Design review of a minibinder against a Chloroflexus DUF2064 protein

The site on this DUF2064 domain-containing protein from Chloroflexus posed a problem of mixed chemistry. Tryptophan, phenylalanine and proline side chains lay among threonines and charged residues, spread over helices and loops. A binder had to cover the nonpolar surface while leaving the polar groups either a partner or access to water.

The target sequence: MQRTTLILDRSSALRETFGIEASWWSNAFVTDLQALVLRVTGVPARVTATIQIAAEAIEGPLLIVSGDTPHLPESRIRDAYTLLDNGADLVIGLCDRGGWYALGVRQSTAIGRIPVTLEDLRPWLDGLQRRGLHVARLPLWFRITYPSDLATLAVALRTMPGNYAPATRHLLGDNASALEREWGA

The starting design, a 93-residue minibinder that met the site with its second helix: MNLAEEVANFSAEERHILKQRLMIFFVAYYSKNGGYISPEKFDAIDELLDALSQPVSDASKEAAKKAMKKFYEAFPDDADTIVKLVKLAKRMA

This is the structural model for those sequences.
């Protein structure tokens, strides 16, 4: 069964915090995530703002990645699919400030409505477990939600191979001096 | 070395910054070590992230102190990096 990876386009949410520049950042983030998914899985990701409809059309294993994590480690994609292959019904990567950055399902019909905006996922996850579903977790990570997160993003990318996230690195380069002084000094 | 006491007294903002630096540290460590991390090291990072995620209180200060000591001891080859993480979190807050 072919693995399907969806990238959830977060451009609308980013507009609320980045203003008119949001499209520059969301485009860079999605571009770099598409490259990442292709590199890790060998299959192009699909991009959507409406993951509920897209997910309903998919029969096999599905991984949804939030479109605001250009710094997503390759292992998170690899480990998510390994967990689904090994019998997990749901794989979840939670964010440090609430919500999720990654959500994988073995069969999309088993979990019902996908919680895109829910910050406290614990009641939803508990409900799935009470229904007998096997829930597995990925390590905690963070999404790029506010302009202030760009400094931390720059630090994260410096710990990764130099060719990681090239569109995001290019866009950060237009702002790099101020970000590096504030964060790296 | 008073790193554990220093972290125990971190503000909410200092805790937030330290958590992000720890998440980045974990990814860098995992990558450097061929995608492997021992259960002891994983538990140490996870316990510290959990303690730093609680509201600031006497209980969470003690949890952070204990977890920071365990983390520092679990990564003896990374002592200089860990000192830098703590100092950057204080400075950036």
């Amino acid at each position: 069964m072919q693995r399907t990876t969806l990238i959830l386009d977060r451009s609308s949410a980013l507009r609320e915090t980045f203003g008119i520049e949001a499209s520059w950042w969301s485009n860079a983030f999605v571009t770099d995530l598409q490259a990442l998914v292709l590199r890790v899985t060998g299959v192009p990701a699909r991009v959507t703002a409406t993951i509920q409809i897209a997910a309903e059309a998919i029969e096999g294993p599905l991984l949804i990645v939030s479109g605001d994590t250009p710094h997503l480690p390759e292992s998170r994609i690899r480990d998510a699919y390994t967990l689904l292959d090994n019998g997990a019904d749901l794989v979840i990567g939670l964010c440090d400030r609430g919500g999720w950055y990654a959500l994988g399902v073995r069969q999309s019909t088993a979990i019902g409505r996908i919680p895109v905006t829910l910050e406290d996922l614990r009641p939803w996850l508990d409900g799935l477990q009470r229904r007998g579903l096997h829930v597995a977790r990925l390590p905690l990570w963070f999404r790029i939600t506010y302009p202030s997160d760009l400094a931390t993003l720059a630090v994260a990318l410096r710990t990764m191979p130099g060719n990681y996230a090239p569109a995001t690195r290019h866009l950060l380069g237009d702002n790099a001096s101020a970000l590096e002084r504030e964060w790296g000094a | 070395m008073n790193l554990a006491e220093e972290v125990a007294n971190f503000s909410a903002e200092e805790r937030h910054i330290l958590k992000q630096r720890l998440m980045i540290f974990f990814v860098a460590y995992y990558s450097k070590n061929g995608g492997y991390i021992s259960p002891e090291k994983f538990d140490a990072i996870d316990e510290l992230l959990d303690a730093l995620s609680q509201p600031v209180s006497d209980a969470s200060k003690e949890a952070a102190k204990k977890a920071m000591k365990k983390f520092y001891e679990a990564f003896p080859d990374d002592a200089d990096t860990i000192v830098k993480l703590v100092k950057l979190a204080k400075r950036m807050a």

All structures were computed, and every statement about binding is a prediction drawn from a modeled interface, with nothing measured. Each round made one change to the baseline, meaning the best design up to that point, and was judged against it.

Round 1 made S31R on binder helix 2, and the variant scored far below the baseline. The serine had held no steady contact with the target, and with arginine the binder could not be placed reliably, leaving no contacts to explain the loss. The starting design remained the baseline.

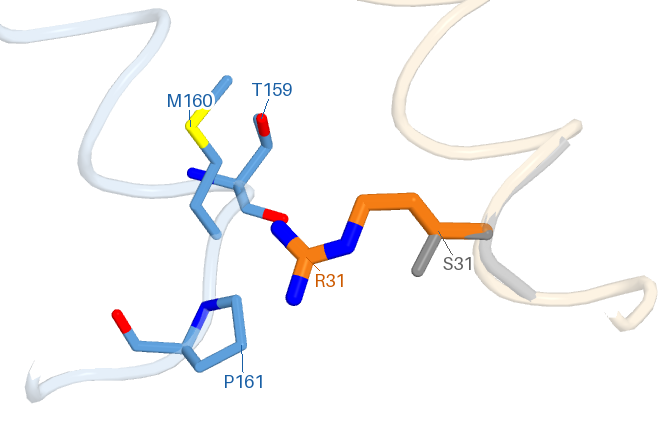
S31R laid onto the earlier pose near target T159, M160 and P161, with the old side chain gray, the new one orange and target residues blue. These views use one predicted model apiece and draw its polar contacts as dashes; the text counts only contacts that most of the models share.

Round 2 made V27A, one turn earlier on that helix, and was predicted to boost binding greatly. Valine had rested against target P73 and W141. Alanine kept the W141 contact, while binder Y30 newly met target D79 and formed a hydrogen bond with it. Trimming the branched side chain probably let the helix settle into a closer fit. V27A was carried forward.

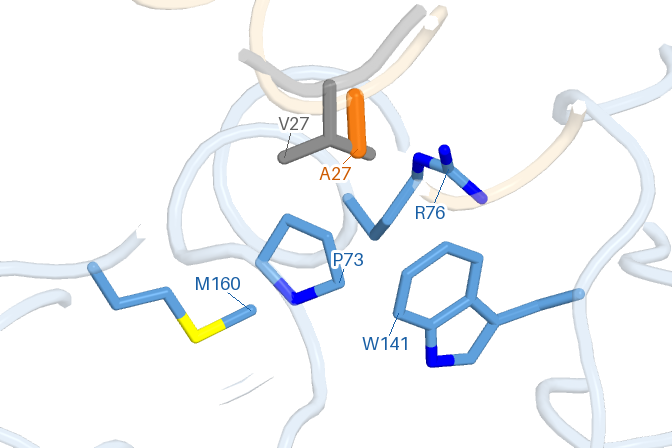
V27A among target P73, R76, W141 and M160.

Round 3 tried R91M on binder helix 5 and scored about level with the baseline. Neither arginine nor methionine engaged the target consistently in these models, which may explain why removing the charge mattered so little. The change was not kept.

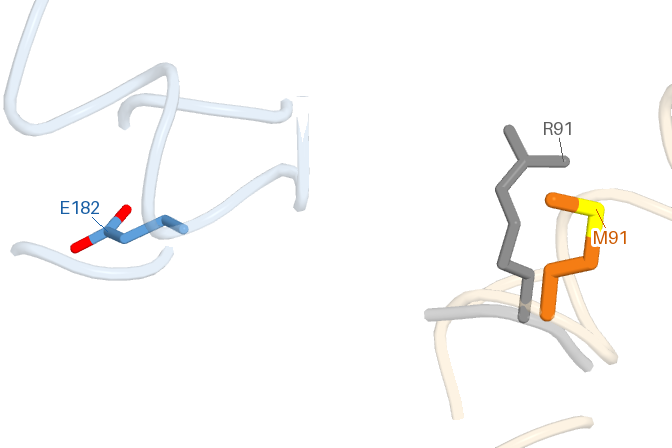
R91M beside target E182.

In round 4, I24K on helix 2 was predicted to diminish binding sharply. Isoleucine had nestled against target F142, V155 and A156, whereas the lysine variant had no dependable placement. The likely cost was pushing a charged amine into a nonpolar patch, where little could replace the water it shed. Isoleucine stayed.

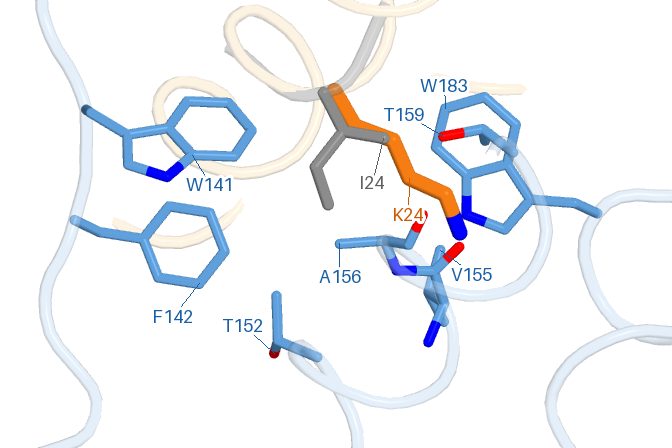
I24K laid onto the earlier pose near target F142, V155 and A156.

Round 5 changed the neighboring position with M23F, which scored far below the baseline and was dropped. Methionine had reached across target D96, L140, W141 and F142; with phenylalanine, the model of the complex was uncertain. Both side chains are hydrophobic, but a flexible chain may have followed this loop surface more easily than a rigid ring.

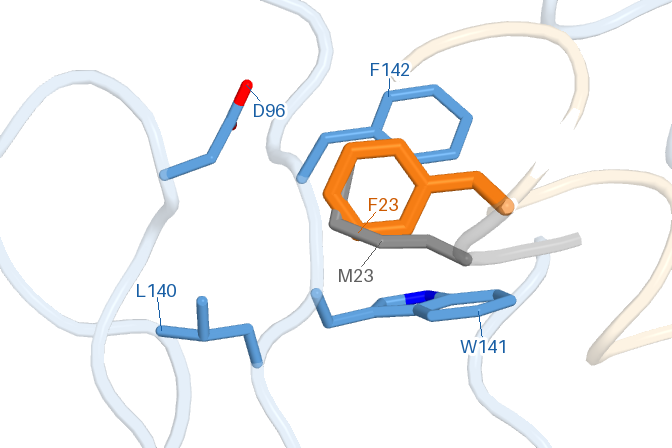
M23F with target D96, L140, W141 and F142.

Round 6 made Q20Y, also on helix 2, and was predicted to diminish binding greatly. Glutamine had lain against target T152 and hydrogen-bonded to it. The tyrosine variant gave no trustworthy complex. Tyrosine can form hydrogen bonds too, but its hydroxyl sits at the end of a bulky ring, which probably could not reproduce the amide's geometry. Glutamine was retained.

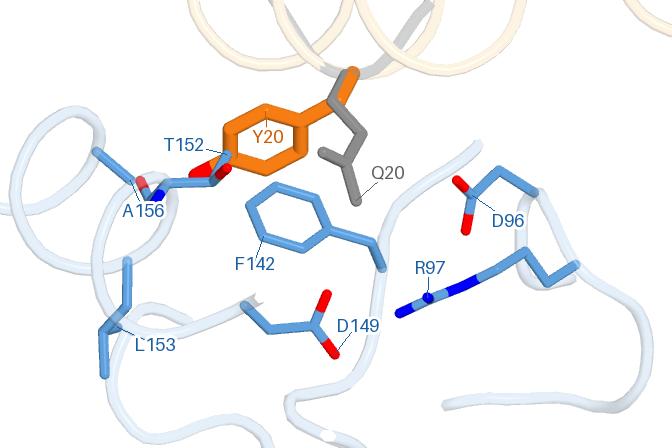
Q20Y laid onto the earlier pose near target F142, D149 and T152.

Round 7 repeated S31R, which scored above the baseline and was carried forward. Where serine had made no lasting contact, arginine hydrogen-bonded to the backbone of target T159 and leaned on P161. This variant differed from that of round 1 only by V27A, so the value of the arginine depended on the residue one turn away. Plausibly, alanine let the helix sit where the long side chain could be accommodated.

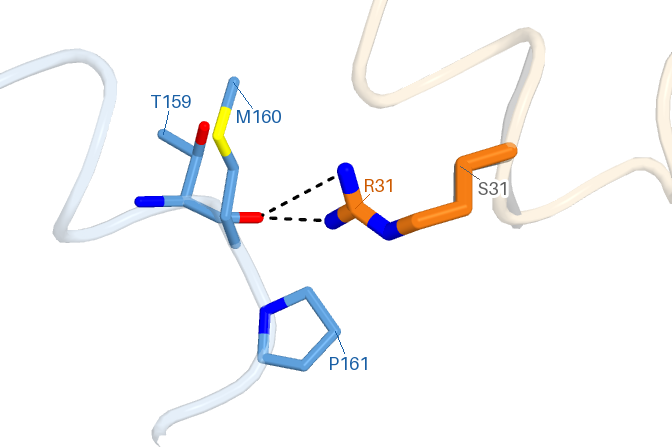
S31R beside target T159, M160 and P161.

With I24Y in round 8, the design scored far below the baseline. Isoleucine had been touching target F142, A156 and T159, and the tyrosine variant could not be positioned with confidence. Taken with the lysine result, this suggested a space suited to a compact nonpolar group, with little tolerance for longer, polar-tipped ones. The change was discarded.

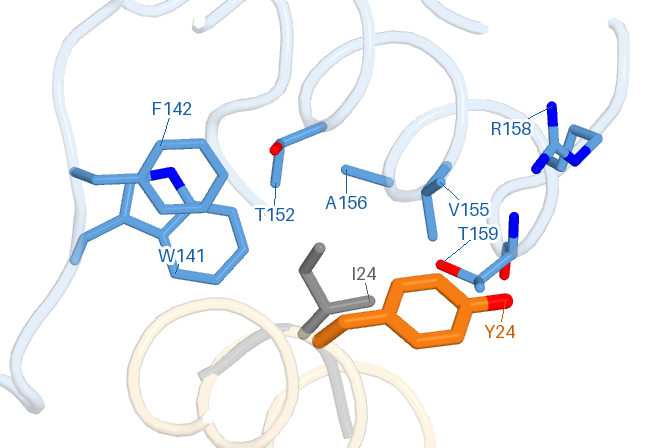
I24Y laid onto the earlier pose near target F142, A156 and T159.

Round 9 made A27S and left predicted binding essentially unchanged. Serine sat against target W141 just as alanine had. The added hydroxyl brought no evident gain or penalty, suggesting that small size mattered more here than strict hydrophobicity. The baseline kept alanine.

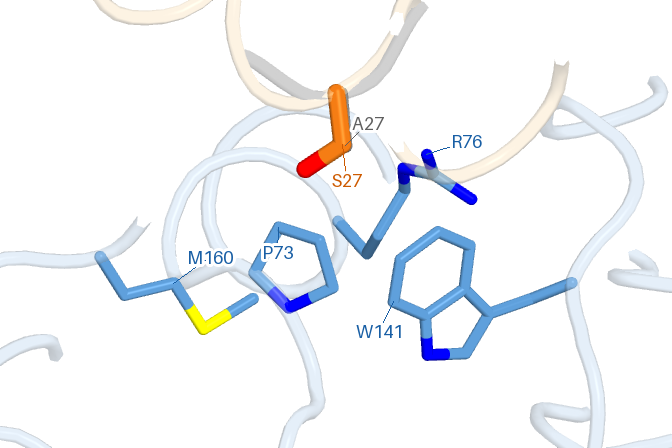
A27S among target P73, R76, W141 and M160.

Round 10 introduced H16N, early in helix 2, and was predicted to diminish binding severely. Histidine had rested against target R97, while the asparagine variant yielded no reliable binding arrangement. An imidazole ring can lie against an arginine side chain, and the smaller amide may have offered too little surface to do likewise. Histidine stayed.

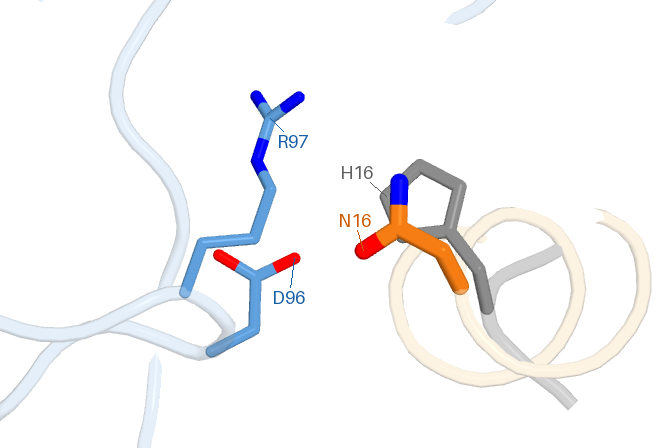
H16N near target D96 and R97.

Round 11 tried H16E, which scored far below the baseline and was set aside. Glutamate might have been expected to pair with target R97, the histidine's partner, but it found no stable contact and the binder adopted a different pose. Both replacements at this position suggested that the ring's shape mattered, and that a complementary charge could not substitute for it.

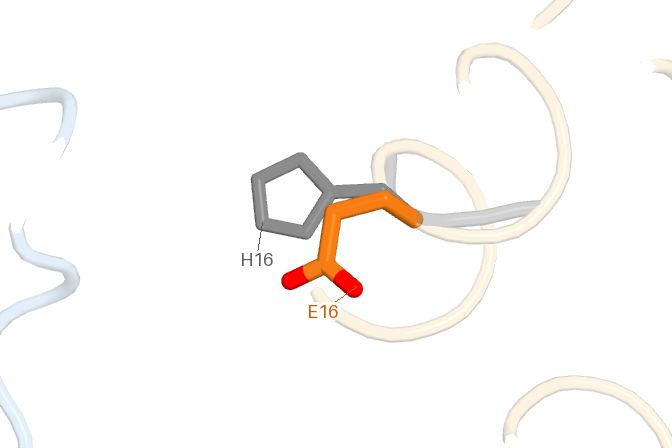
H16E, with the old binder laid onto the new pose and no target residue close enough to be drawn.

In round 12, M23W was predicted to diminish binding greatly. Methionine had again spanned target D96, L140, W141 and F142, and with tryptophan no convincing pose emerged. The indole is larger than the phenyl ring tried earlier and similarly rigid, so poor fit was the likely cause. The baseline was unchanged.

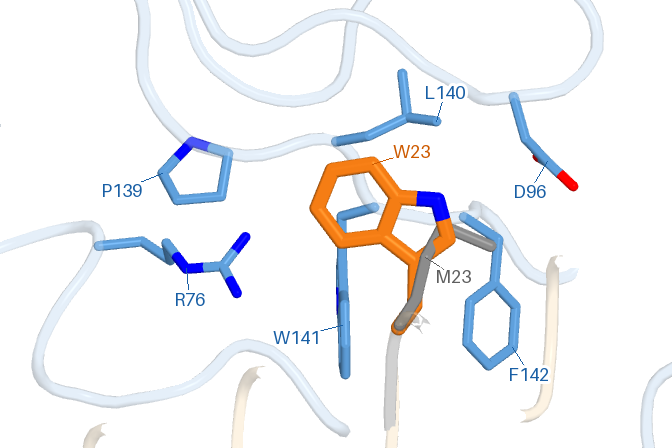
M23W laid onto the earlier pose near target D96, L140, W141 and F142.

Round 13 made R21L on helix 2 and scored far above the baseline. Arginine had touched only target V155 in that baseline, whereas leucine met both V155 and W183. Binder I24 and T81 also gained contact with target W183, and binder Q20 with target F142. Replacing a long charged side chain with a compact aliphatic one seemed to let a hydrophobic cluster close around the tryptophan. R21L joined the baseline.

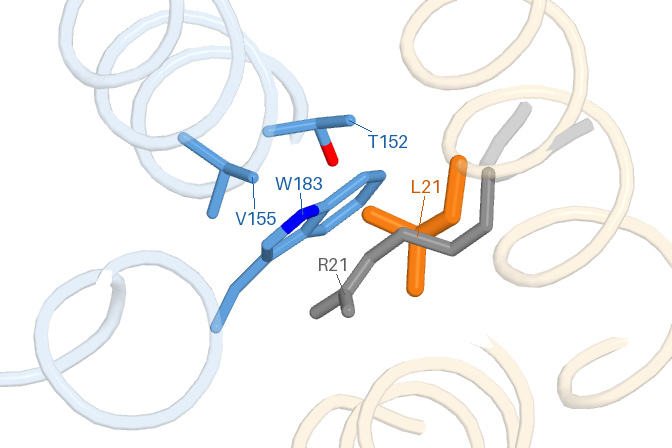
R21L with target T152, V155 and W183.

Round 14 tested R91Y, and it scored on a par with the baseline. By this stage the arginine formed a salt bridge with target E182. Tyrosine exchanged that for contact with target L179, and binder T81 lost touch with target W183. The gains and losses may have offset each other, or all have been minor. Arginine was kept.

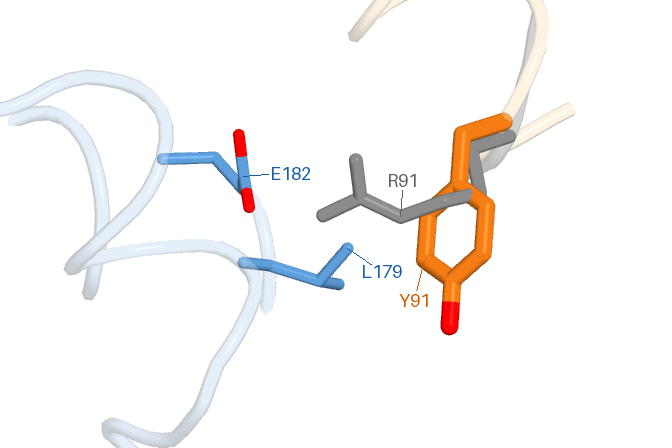
R91Y near target L179 and E182.

In round 15, K19N on helix 2 made no appreciable difference to predicted binding. Lysine and asparagine each only grazed target D96, consistent with a peripheral position. Binder H16 gained a hydrogen bond to target R97, but this did not improve the ranking, and the change was not adopted.

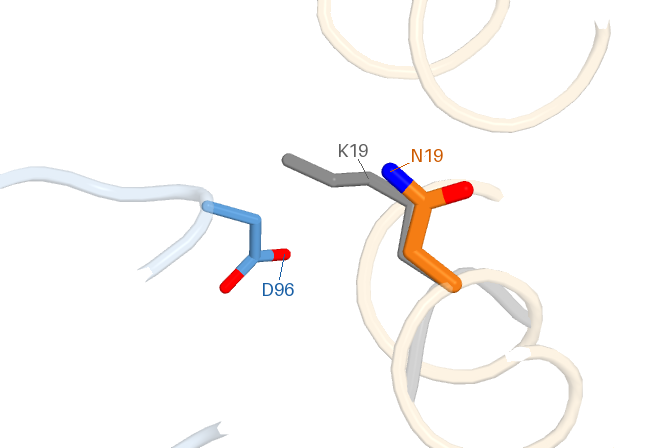
K19N beside target D96.

Round 16 made M23I, which scored below the baseline. Isoleucine preserved the contacts with target L140 and W141 but lost those with D96 and F142. Being shorter and branched near the backbone, it apparently lacked the reach to cover the whole patch. Methionine remained.

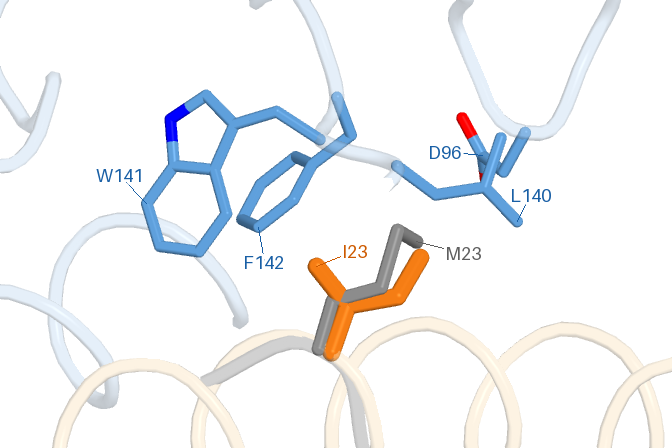
M23I with target D96, L140, W141 and F142.

Round 17 introduced A27L and was predicted to diminish binding sharply. Leucine touched target P73 and W141, as alanine did in this baseline, so the differences lay elsewhere. Binder Y30 lost its contact with target S75 and its hydrogen bond to D79, and binder T81 parted from target W183. A new hydrogen bond between binder H16 and target R97 did not compensate. Like valine, leucine probably propped the helix away from the surface. Alanine stayed.

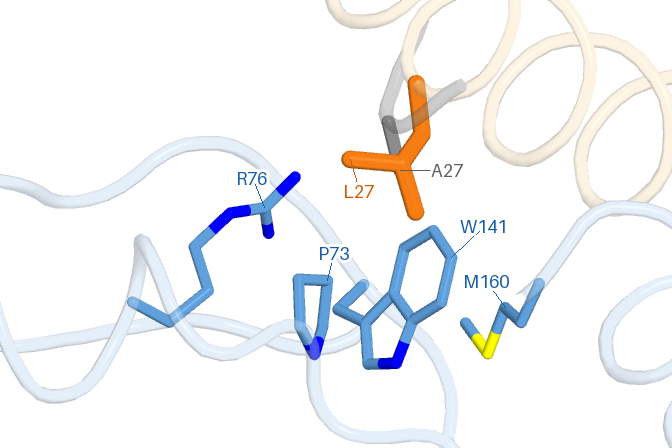
A27L among target P73, R76, W141 and M160.

Round 18 repeated M23F, which scored below the baseline and was not kept. Phenylalanine met the same target residues as methionine, D96, L140, W141 and F142, so the contacts alone did not explain the loss. The penalty was milder than in round 5. S31R and R21L had both been added since then and may have steadied the interface, though their effects on this change were not separated.

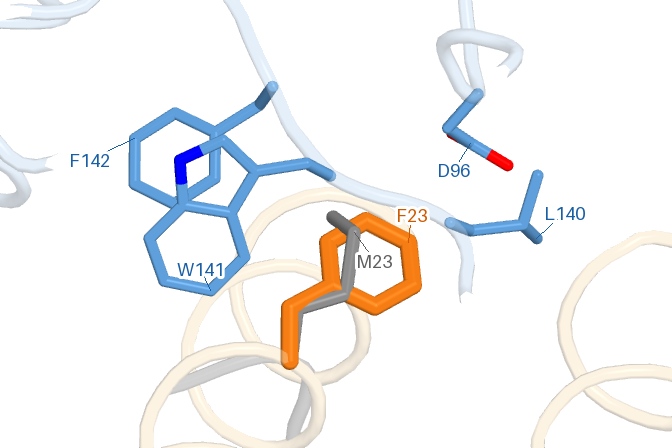
M23F against target D96, L140, W141 and F142.

The best design of the series carried R21L + V27A + S31R. It scored far above the start, and its interface was predicted with confidence.

Its sequence: MNLAEEVANFSAEERHILKQLLMIFFAAYYRKNGGYISPEKFDAIDELLDALSQPVSDASKEAAKKAMKKFYEAFPDDADTIVKLVKLAKRMA

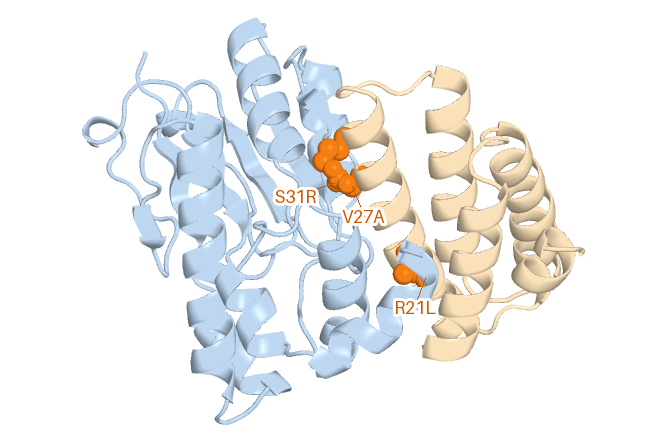
The whole final complex, with the target pale blue, the binder pale orange and the side chains changed by R21L + V27A + S31R as orange spheres.

The predictions favored a helix that presented aliphatic side chains to the target's aromatic residues. Binder position 23 did best with flexible methionine across target D96 and L140 to F142. Position 24 suited isoleucine against target F142, V155, A156, T159 and W183, and position 21 suited leucine against V155 and W183. Position 27 needed to be small, alanine or serine, beside target W141. Binder F25, T81, L85 and L88 also surrounded target W183, while binder F26 and M92 covered further surface, although none of these was varied.

Around that core, the models favored binder H16 against target R97, binder Q20 hydrogen-bonded to target T152, and, once position 27 was alanine, binder R31 reaching the backbone of target T159. The hydrogen bond from binder Y30 to target D79 accompanied the better designs but was never tested directly. Binder positions 19 and 91 tolerated the replacements tried. The predictions argued against valine or leucine at binder position 27, aromatic rings or isoleucine at 23, lysine or tyrosine at 24, arginine at 21, tyrosine at 20, and asparagine or glutamate at 16.